User: The target is the small ribosomal subunit protein uS17c from Ochrophyta: MAKKQRIGVVVSDKAEKTVTVAIKIRYQHPKYLKTLTKIKKYLVHDENSSSKIGDIILIEETAPISKRKYWKIKEIISIYQELK

The starting antibody Fv, numbered sequentially along each chain, is: VH: EVKLEESGGGLVQPGRSMKLSCVASGFTEKIYLFNWVRQSPEKGLEWIAQIIQIDGVSETYYSDSVKGRFTISRDDSKSSVYLQMKNLRSEDMGIYYCTWLNRGNENWGQGTSVTVSS VL: DVVMTQTPLSLPVSLGDQASISCRSSQSDKDSDDFVQYHWYLQKPGQSPKLLIHRNYNRASGVPDRFSGSGSGTDFTLKISRVEAEDLGVYFCSQMFFGLFTFGGGTKLELK

Predicted structure:
């Protein structure tokens, strides 16, 4: 089965090999039946400590690395660094 | 070299429609996220729309000023992003840029001009 | 919607002057602070905007160290320690939220 993938923004990079990533979640309002957005935060495994706050990353669902960590970085889509 | 090239602008009467195109070239990697941004003397730079695509599924976002009138879309086989603009108003006049984010770079095209005049 | 208020609209200078441009965001929600980034752009005549400062105070590649960004919360400042002729143009601040931009109205840096 295809693993779930999401795009999110790194909002914390203080922990070793772990970043906190914010994800926009679209859902249908149960009463008005229109699409709304909310933000959820996930702990994401960053084996190489390669992402920084503000990066836009693609994360992929994985087997639990810990009780609260089921996601890993698949790709860094955008980093805001010096233009080279 | 990554390049973005906008086209499809020109003169249009109020209430009419116009479709802008942005062709992206010089990539070696998949592009997940595109934006349209417009610039006018009165309002300066204004973000208009975004399209994000993962595994063939697209999500779109619009500024309140264009929601319901503009539609962003993409065609990956042509490396293109589109902005369909319906029911154009004088306040829609300006230079329209496509932008995209790629591994620490923010790339902007040179823009295509939209003039709304009776 | 978030409103970015940029001052001044026009900033006449002599070469060698220090210049300061201010930007204020109407967004003050603590729950969203972690997701919001502030950027500064310079647009020279006939060109697309070019990134100067990203993530509040980080200079983009090739940007001289006479440019600096500072500020906190909703109030941000771009400073140029010694204005050179190549610095003339229109400066924009922006707020980015999940890759979505909101721009200030611009500040024209021009010779007296």
């Amino acid at each position: 089965m295809a693993k779930k993938q999401r795009i999110g923004v790194v909002v914390s990079d203080k922990a070793e090999k772990t970043v906190t990533v914010a994800i926009k979640i679209r859902y249908q309002h149960p009463k008005y039946l229109k699409t709304l957005t909310k933000i959820k935060k996930y702990l994401v495994h960053d084996e190489n400590s390669s992402s920084k706050i503000g990066d836009i990353i693609l994360i992929e669902e994985t087997a639990p690395i810990s009780k609260r960590k089921y996601w890993k970085i698949k790709e860094i889509i955008s980093i805001y660094q010096e233009l080279k | 070299e990554v390049k973005l090239e906008e086209s499809g602008g020109g003169l249009v009467q109020p209430g009419r429609s116009m479709k802008l195109s942005c062709v992206a070239s010089g990539f070696t990697e998949k592009i997940y996220l595109f934006n349209w941004v417009r610039q006018s003397p009165e309002k300066g730079l204004e973000w208009i729309a975004q399209i994000i695509q993962i595994d063939g599924v697209s999500e779109t976002y619009y500024s309140d000023s264009v929601k319901g009138r503009f539609t962003i879309s993409r065609d990956d086989s042509k490396s293109s992003v589109y902005l369909q603009m319906k029911n154009l108003r004088s306040e829609d006049m300006g230079i329209y840029y496509c932008t995209w984010l790629n591994r620490g770079n923010e790339n902007w095209g040179q823009g295509t001009s939209v003039t709304v005049s009776s | 919607d978030v409103v970015m208020t940029q001052t001044p609209l026009s900033l006449p200078v002599s070469l060698g002057d220090q210049a300061s441009i201010s930007c204020r965001s109407s967004q003050s929600d603590k729950d969203s602070d972690d997701f919001v980034q502030y950027h500064w752009y310079l647009q020279k005549p006939g060109q697309s905007p070019k990134l100067l400062i990203h993530r509040n105070y980080n200079r983009a590649s090739g940007v001289p160290d006479r440019f600096s960004g500072s500020g906190s919360g909703t109030d941000f400042t771009l400073k140029i320690s010694r204005v050179e002729a190549e610095d003339l143009g229109v400066y924009f601040c922006s707020q980015m939220f999940f890759g979505l931009f909101t721009f200030g109205g611009g500040t024209k840096l021009e010779l007296k």

Reply: All structures and binding changes here are computed predictions, not measurements.

User: The starting design has no reliable pose, so its contacts are unknown. Does heavy-chain Y32->D/I54->T / light-chain G99->N weaken or strengthen predicted binding?

Reply: It does neither. T54 meets target L58, N99 grazes target I56, and D32 finds no steady partner.

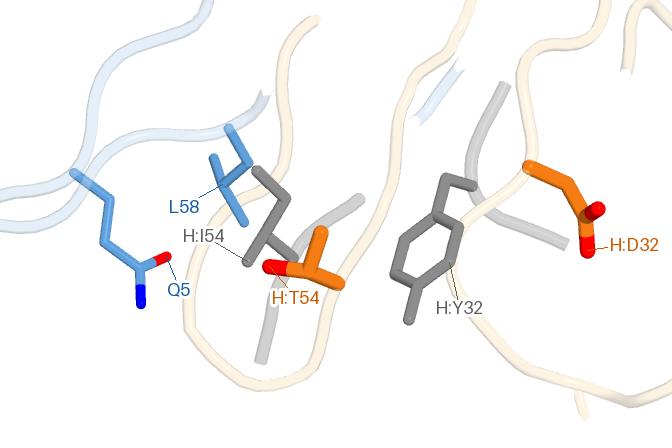
Heavy-chain I54->T/Y32->D near target Q5 and L58, old binder overlaid on the new pose, with old side chains gray, new ones orange and target residues blue. These views use one predicted model apiece and draw its polar contacts as dashes; the text goes by what most predictions agree on, which may be fewer bonds.

User: If the starting design carried heavy-chain E59->D/E106->Q, would binding get stronger?

Reply: No, predicted binding stays about the same, although D59 forms a salt bridge with target R26. Q106 makes no lasting contact.

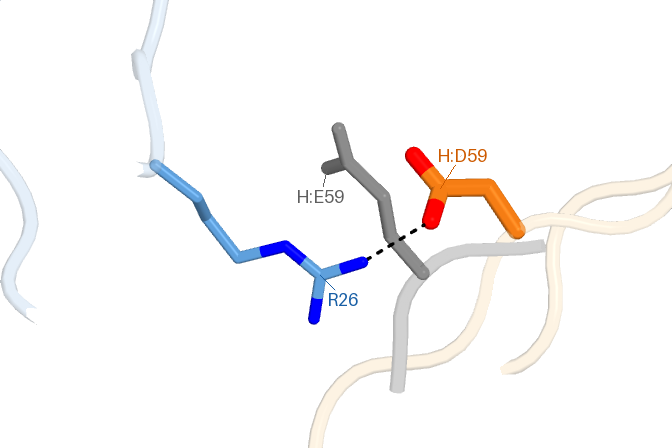
Heavy-chain E59->D with target R26.

User: Does light-chain H39->V, in CDR-L1, leave the target bound more firmly?

Reply: No, about as firmly in the prediction, and the pose remains uncertain.

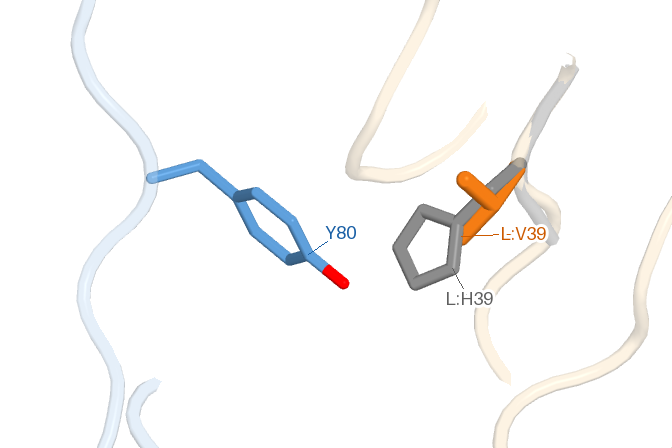
Light-chain H39->V near target Y80, old binder overlaid on the new pose.

User: Would the heavy-chain I54->L/L101->N variant lose grip?

Reply: No, its predicted grip is about the same, again without a dependable pose.

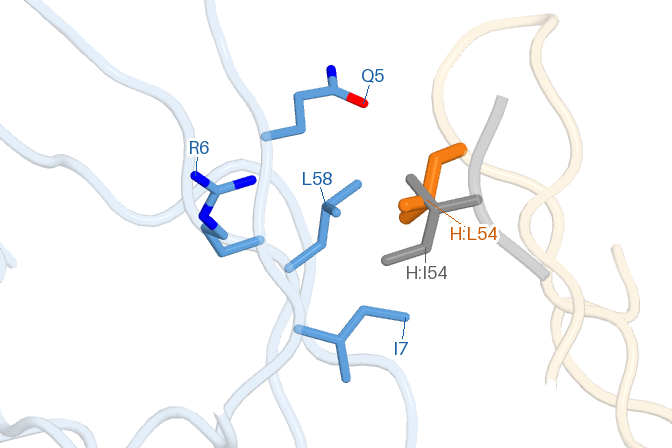
Heavy-chain I54->L near target Q5, R6, I7 and L58.

User: Does heavy-chain G56->S / light-chain H54->F/F97->Y weaken or strengthen the association?

Reply: It is predicted to strengthen it, and becomes the current lead. S56 hydrogen-bonds to target Q5, framework residue F54 rests against target Q81, and Y97 brushes target K24 and I39. These contacts may help settle the pose, but this variant cannot apportion the credit.

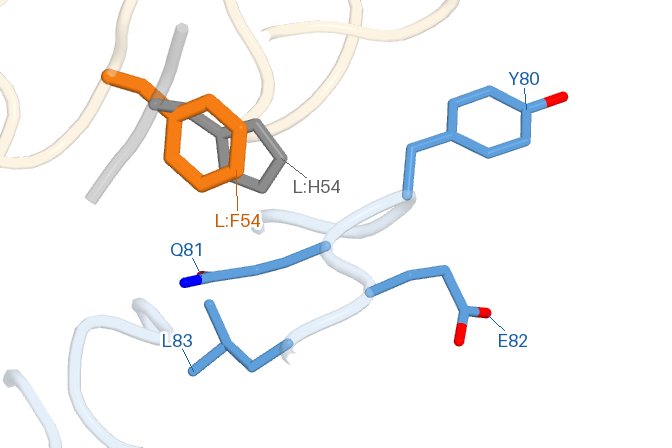
Light-chain H54->F with target Y80, Q81, E82 and L83.

User: Heavy-chain N105 has no steady contact, while light-chain F35 lies against target V11, A22, I39 and K41. Would heavy-chain N105->A / light-chain F35->S bind more strongly?

Reply: No, predicted binding barely changes. A105 stays free and S35 meets target V9, so the ring seems dispensable here.

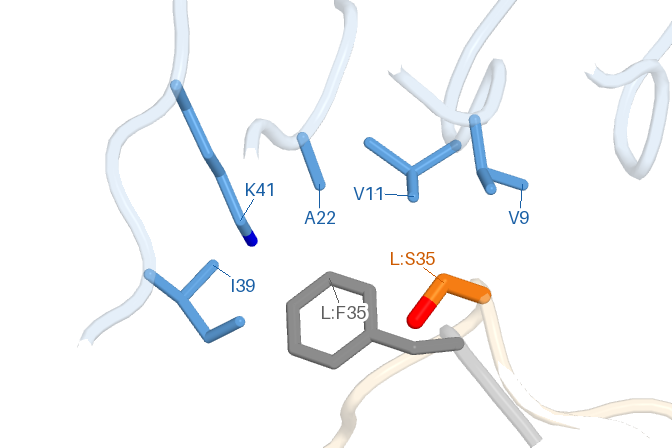
Light-chain F35->S with target V9, V11, A22, I39 and K41.

User: Heavy-chain G104 grazes target Y80, and light-chain F98 covers target V9, A22, I23, K24 and I39. Does heavy-chain G104->N / light-chain F98->S hold the target more firmly?

Reply: No, less firmly in the prediction, and the pose becomes unreliable. Serine probably cannot cover that largely hydrophobic patch, though either replacement could contribute.

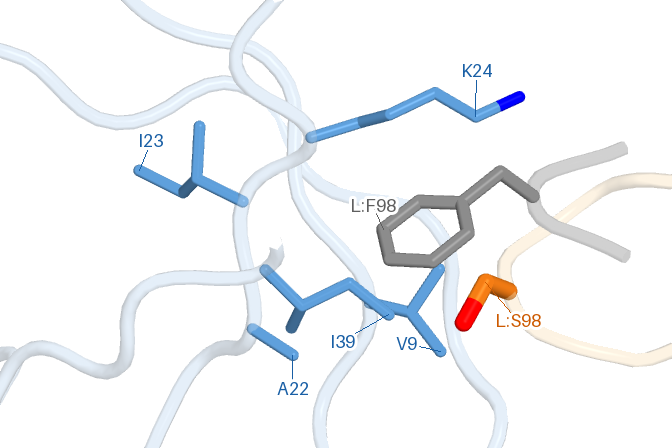
Light-chain F98->S with target V9, A22, I23, K24 and I39.

User: Heavy-chain I52 sits against target I7, and light-chain Y97 skims target K24 and I39. Would heavy-chain I52->R / light-chain Y97->F lose grip?

Reply: Yes, its predicted grip loosens. R52 still meets I7 and F97 meets I39, but heavy-chain I54, D55 and S56 lose contacts with target I77, L58 and Q5, respectively. A long, charged arginine on this nonpolar surface may disturb CDR-H2, although its effect isn't isolated.

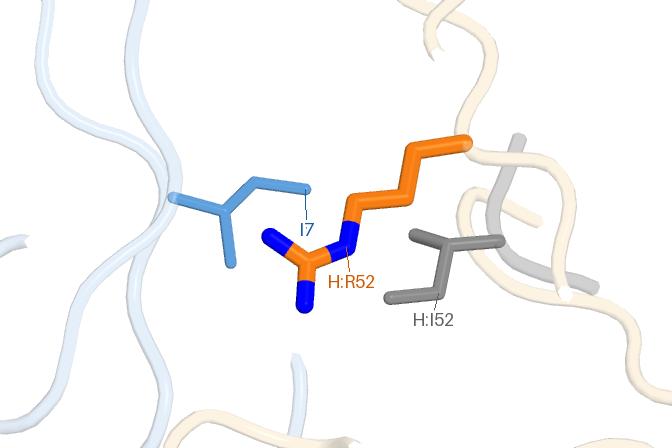
Heavy-chain I52->R with target I7.

User: Heavy-chain I31 has no steady partner, and G104 only grazes target Y80. Does heavy-chain I31->N/G104->N weaken or strengthen the association?

Reply: It strengthens the predicted association, and both replacements join the current lead. N104 packs against target L83, while N31 stays free. Heavy-chain R103 gains a backbone hydrogen bond with target S78, and heavy-chain I54 and E59 reach target I7, though hydrogen bonds to target Q5 disappear. N104's presence here suggests that light-chain F98->S drove the earlier loss.

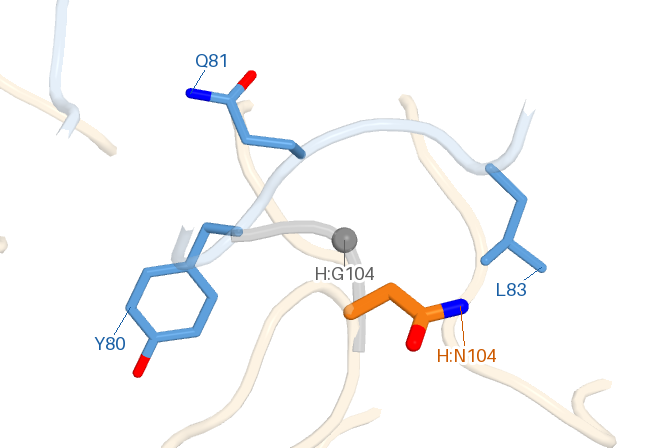
Heavy-chain G104->N with target Y80, Q81 and L83.

User: Heavy-chain I54 nestles among target I7, L58, E75 and I77, and S56 brushes target Q5. Would heavy-chain I54->F/S56->L bind more strongly?

Reply: No, it is predicted to weaken instead. F54 adds target I56 and I57, and L56 packs against Q5 with a backbone hydrogen bond, but heavy-chain L101 and light-chain F101 leave target Y80. Extra bulk in CDR-H2 may tilt the binder away from that tyrosine.

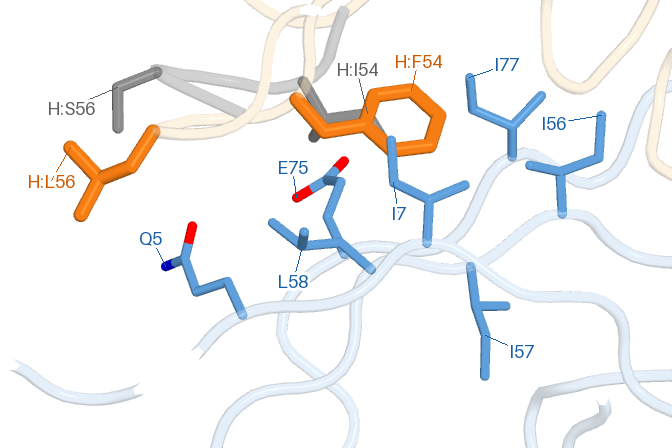
Heavy-chain I54->F/S56->L with target Q5, I7, I56, I57, L58, E75 and I77.

User: Heavy-chain L101 leans on target I79 and Y80. Does L101->S leave the target bound more firmly?

Reply: No, about as firmly in the prediction. S101 gives up I79 but keeps Y80 and hydrogen-bonds to it, possibly an even trade.

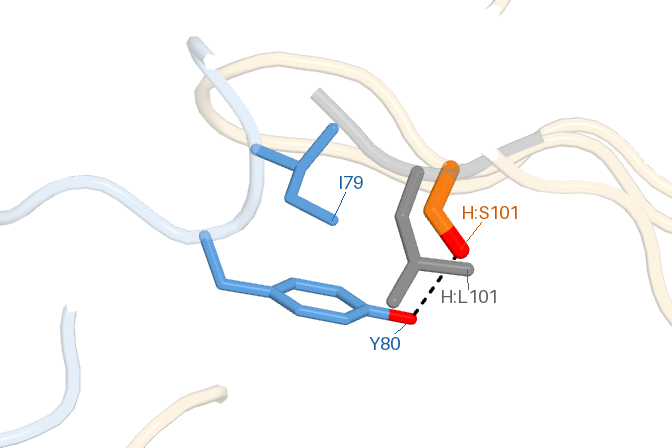
Heavy-chain L101->S with target I79 and Y80.

User: Light-chain R55 packs against target Y80 and hydrogen-bonds to its backbone and to target Q81. Would R55->P lose grip?

Reply: Yes, its predicted grip loosens greatly. P55 only skims target I79, Y80 and Q81, the pose moves, and heavy-chain I54 and L101 lose contacts. Proline has neither arginine's reach nor its hydrogen-bond donors, which probably frees this target loop.

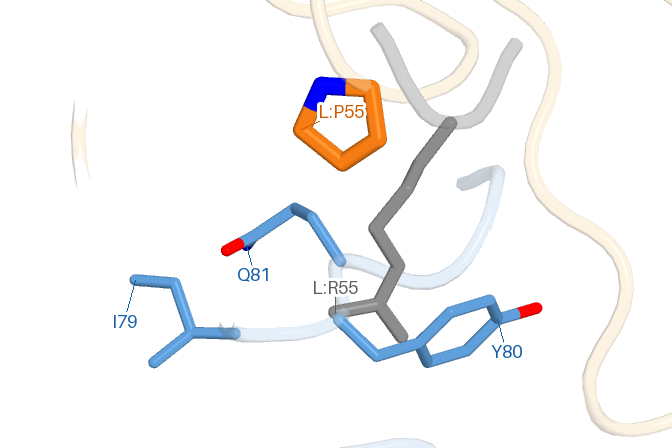
Light-chain R55->P near target I79, Y80 and Q81, old binder overlaid on the new pose.

User: Heavy-chain Y32 touches target E75 and I77, hydrogen-bonding to E75. Does Y32->F weaken or strengthen the association?

Reply: It strengthens it in the prediction, giving a new current lead. F32 only brushes I77, but heavy-chain N31 takes over the E75 hydrogen bond and packs against I77, while heavy-chain I54 reaches target I56. Removing the hydroxyl seems to let the neighbors seat better.

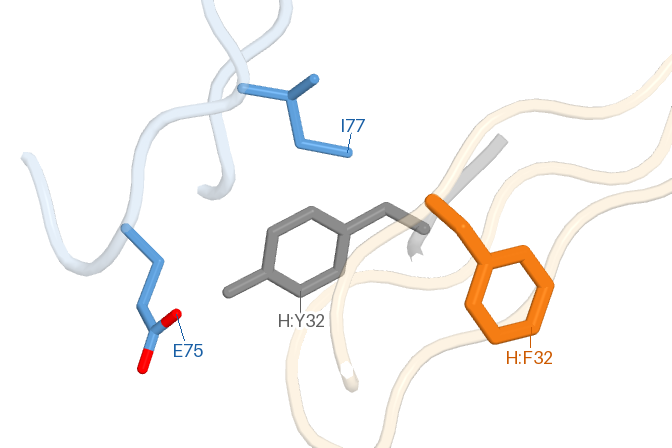
Heavy-chain Y32->F with target E75 and I77.

User: Light-chain F98 covers target V9, A22, I23, K24 and I39, and L100 grazes K24. Would light-chain F98->Y/L100->E bind more strongly?

Reply: Yes, stronger binding is predicted, and both enter the current lead. Y98 keeps V9, A22 and I39 and gains a backbone hydrogen bond with K24, while E100 forms a salt bridge with that lysine. Keeping the ring while pairing the neighboring charge plausibly helps, though the two effects aren't separated.

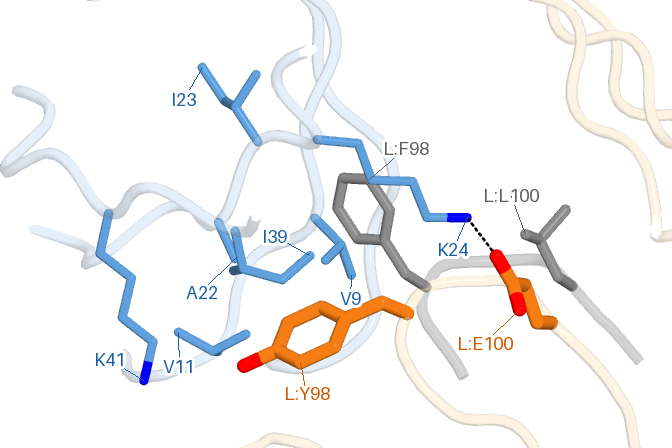
Light-chain F98->Y/L100->E with target V9, A22, I23, K24 and I39.

User: Heavy-chain L101 contacts target I79 and Y80. Heavy-chain R103 makes backbone hydrogen bonds with target S78, Y80, Q81 and E82, but lies near positive K52 and K84. Does heavy-chain L101->S/R103->K hold the target more firmly?

Reply: No, about as firmly in the prediction. S101 again hydrogen-bonds to Y80. K103 loses the E82 bond and the close like charges but keeps the other three bonds, so its backbone may matter most.

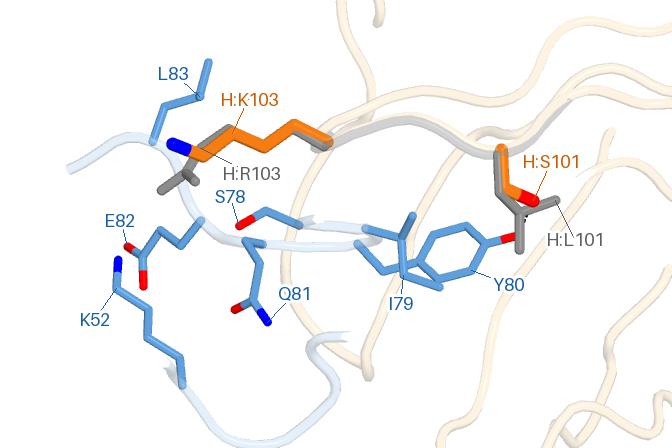
Heavy-chain L101->S/R103->K with target K52, S78, I79, Y80, Q81 and E82.

User: Heavy-chain D55 forms a salt bridge with target K74 but sits near negative E75. Would D55->K lose grip?

Reply: No, its predicted grip stays about the same. K55 loses the bridge and rests against target L58 and E75. With both charges nearby, neither sign appears preferred.

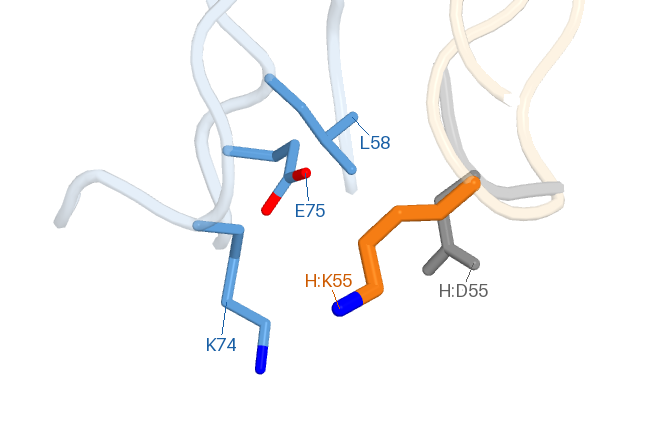
Heavy-chain D55->K with target L58, K74 and E75.

User: Heavy-chain I54 contacts target I7, I56, I57, L58, E75 and I77. Heavy-chain N104 touches target L83, and light-chain H39 touches target Y80. Does heavy-chain I54->T/N104->D / light-chain H39->L weaken or strengthen the association?

Reply: It weakens the predicted association sharply, and the binder shifts. D104 and L39 keep their partners, but T54 retains only L58. Lost hydrophobic packing is a plausible cause, though not isolated. The earlier threonine variant may have had no settled interface to lose.

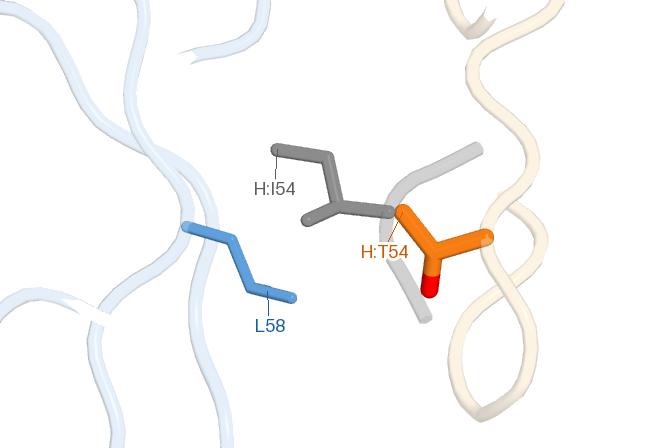
Heavy-chain I54->T with target L58, old binder overlaid on the new pose.

User: Light-chain F54 lies against target Y80 and Q81. Would F54->H, restoring the starting residue, bind more strongly?

Reply: No, predicted binding is far weaker. H54 holds no steady contact, and heavy-chain R103 loses its hydrogen bond to target E82. The larger, less polar phenylalanine ring apparently supports this loop, which suggests it contributed to the first gain.

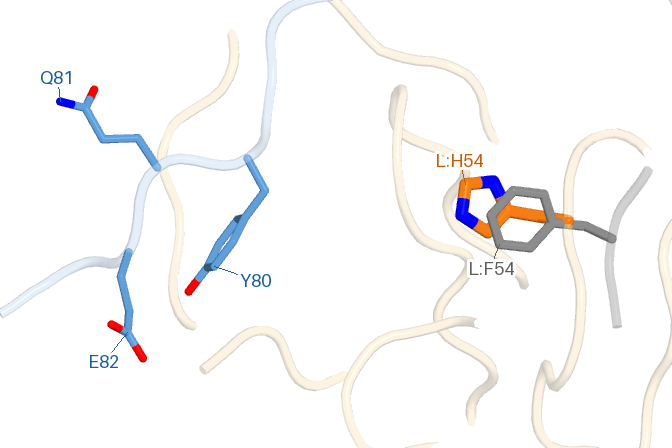
Light-chain F54->H with target Y80, Q81 and E82.

User: Which design comes out best, and what does this target want?

Reply: The best carries heavy-chain I31->N/Y32->F/G56->S/G104->N and light-chain H54->F/F97->Y/F98->Y/L100->E. It has a confident pose and far better predicted binding than the start: VH: EVKLEESGGGLVQPGRSMKLSCVASGFTEKNFLFNWVRQSPEKGLEWIAQIIQIDSVSETYYSDSVKGRFTISRDDSKSSVYLQMKNLRSEDMGIYYCTWLNRNNENWGQGTSVTVSS VL: DVVMTQTPLSLPVSLGDQASISCRSSQSDKDSDDFVQYHWYLQKPGQSPKLLIFRNYNRASGVPDRFSGSGSGTDFTLKISRVEAEDLGVYFCSQMYYGEFTFGGGTKLELK

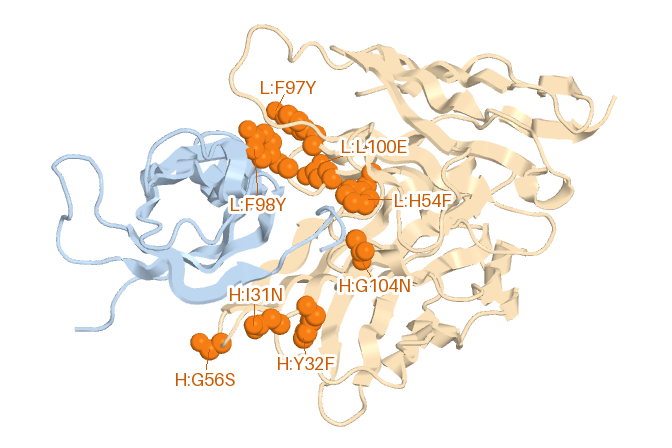
The final complex, target pale blue and binder pale orange, with side chains that differ from the start as orange spheres.

The predictions favor, most clearly, a firm hold on the target loop around Y80 and Q81: phenylalanine at light-chain 54 for packing and arginine at light-chain 55 for hydrogen bonds, with heavy-chain 103 pairing backbone to backbone. Heavy-chain 101 can be leucine or serine, and heavy-chain 55 can carry either charge.

On the target's strands, they favor isoleucines at heavy-chain 52 and 54 over the nonpolar surface around I7, I56 and L58, and phenylalanine at heavy-chain 32 beside an N31 that bonds to target E75. They also favor an aromatic ring at light-chain 98 over target V9, A22 and I39, with glutamate at light-chain 100 facing target K24.

Avoid histidine at light-chain 54 and proline at light-chain 55. With less certainty, since these come in combinations, avoid serine at light-chain 98, arginine at heavy-chain 52, threonine at heavy-chain 54, and added bulk at heavy-chain 54 and 56 together.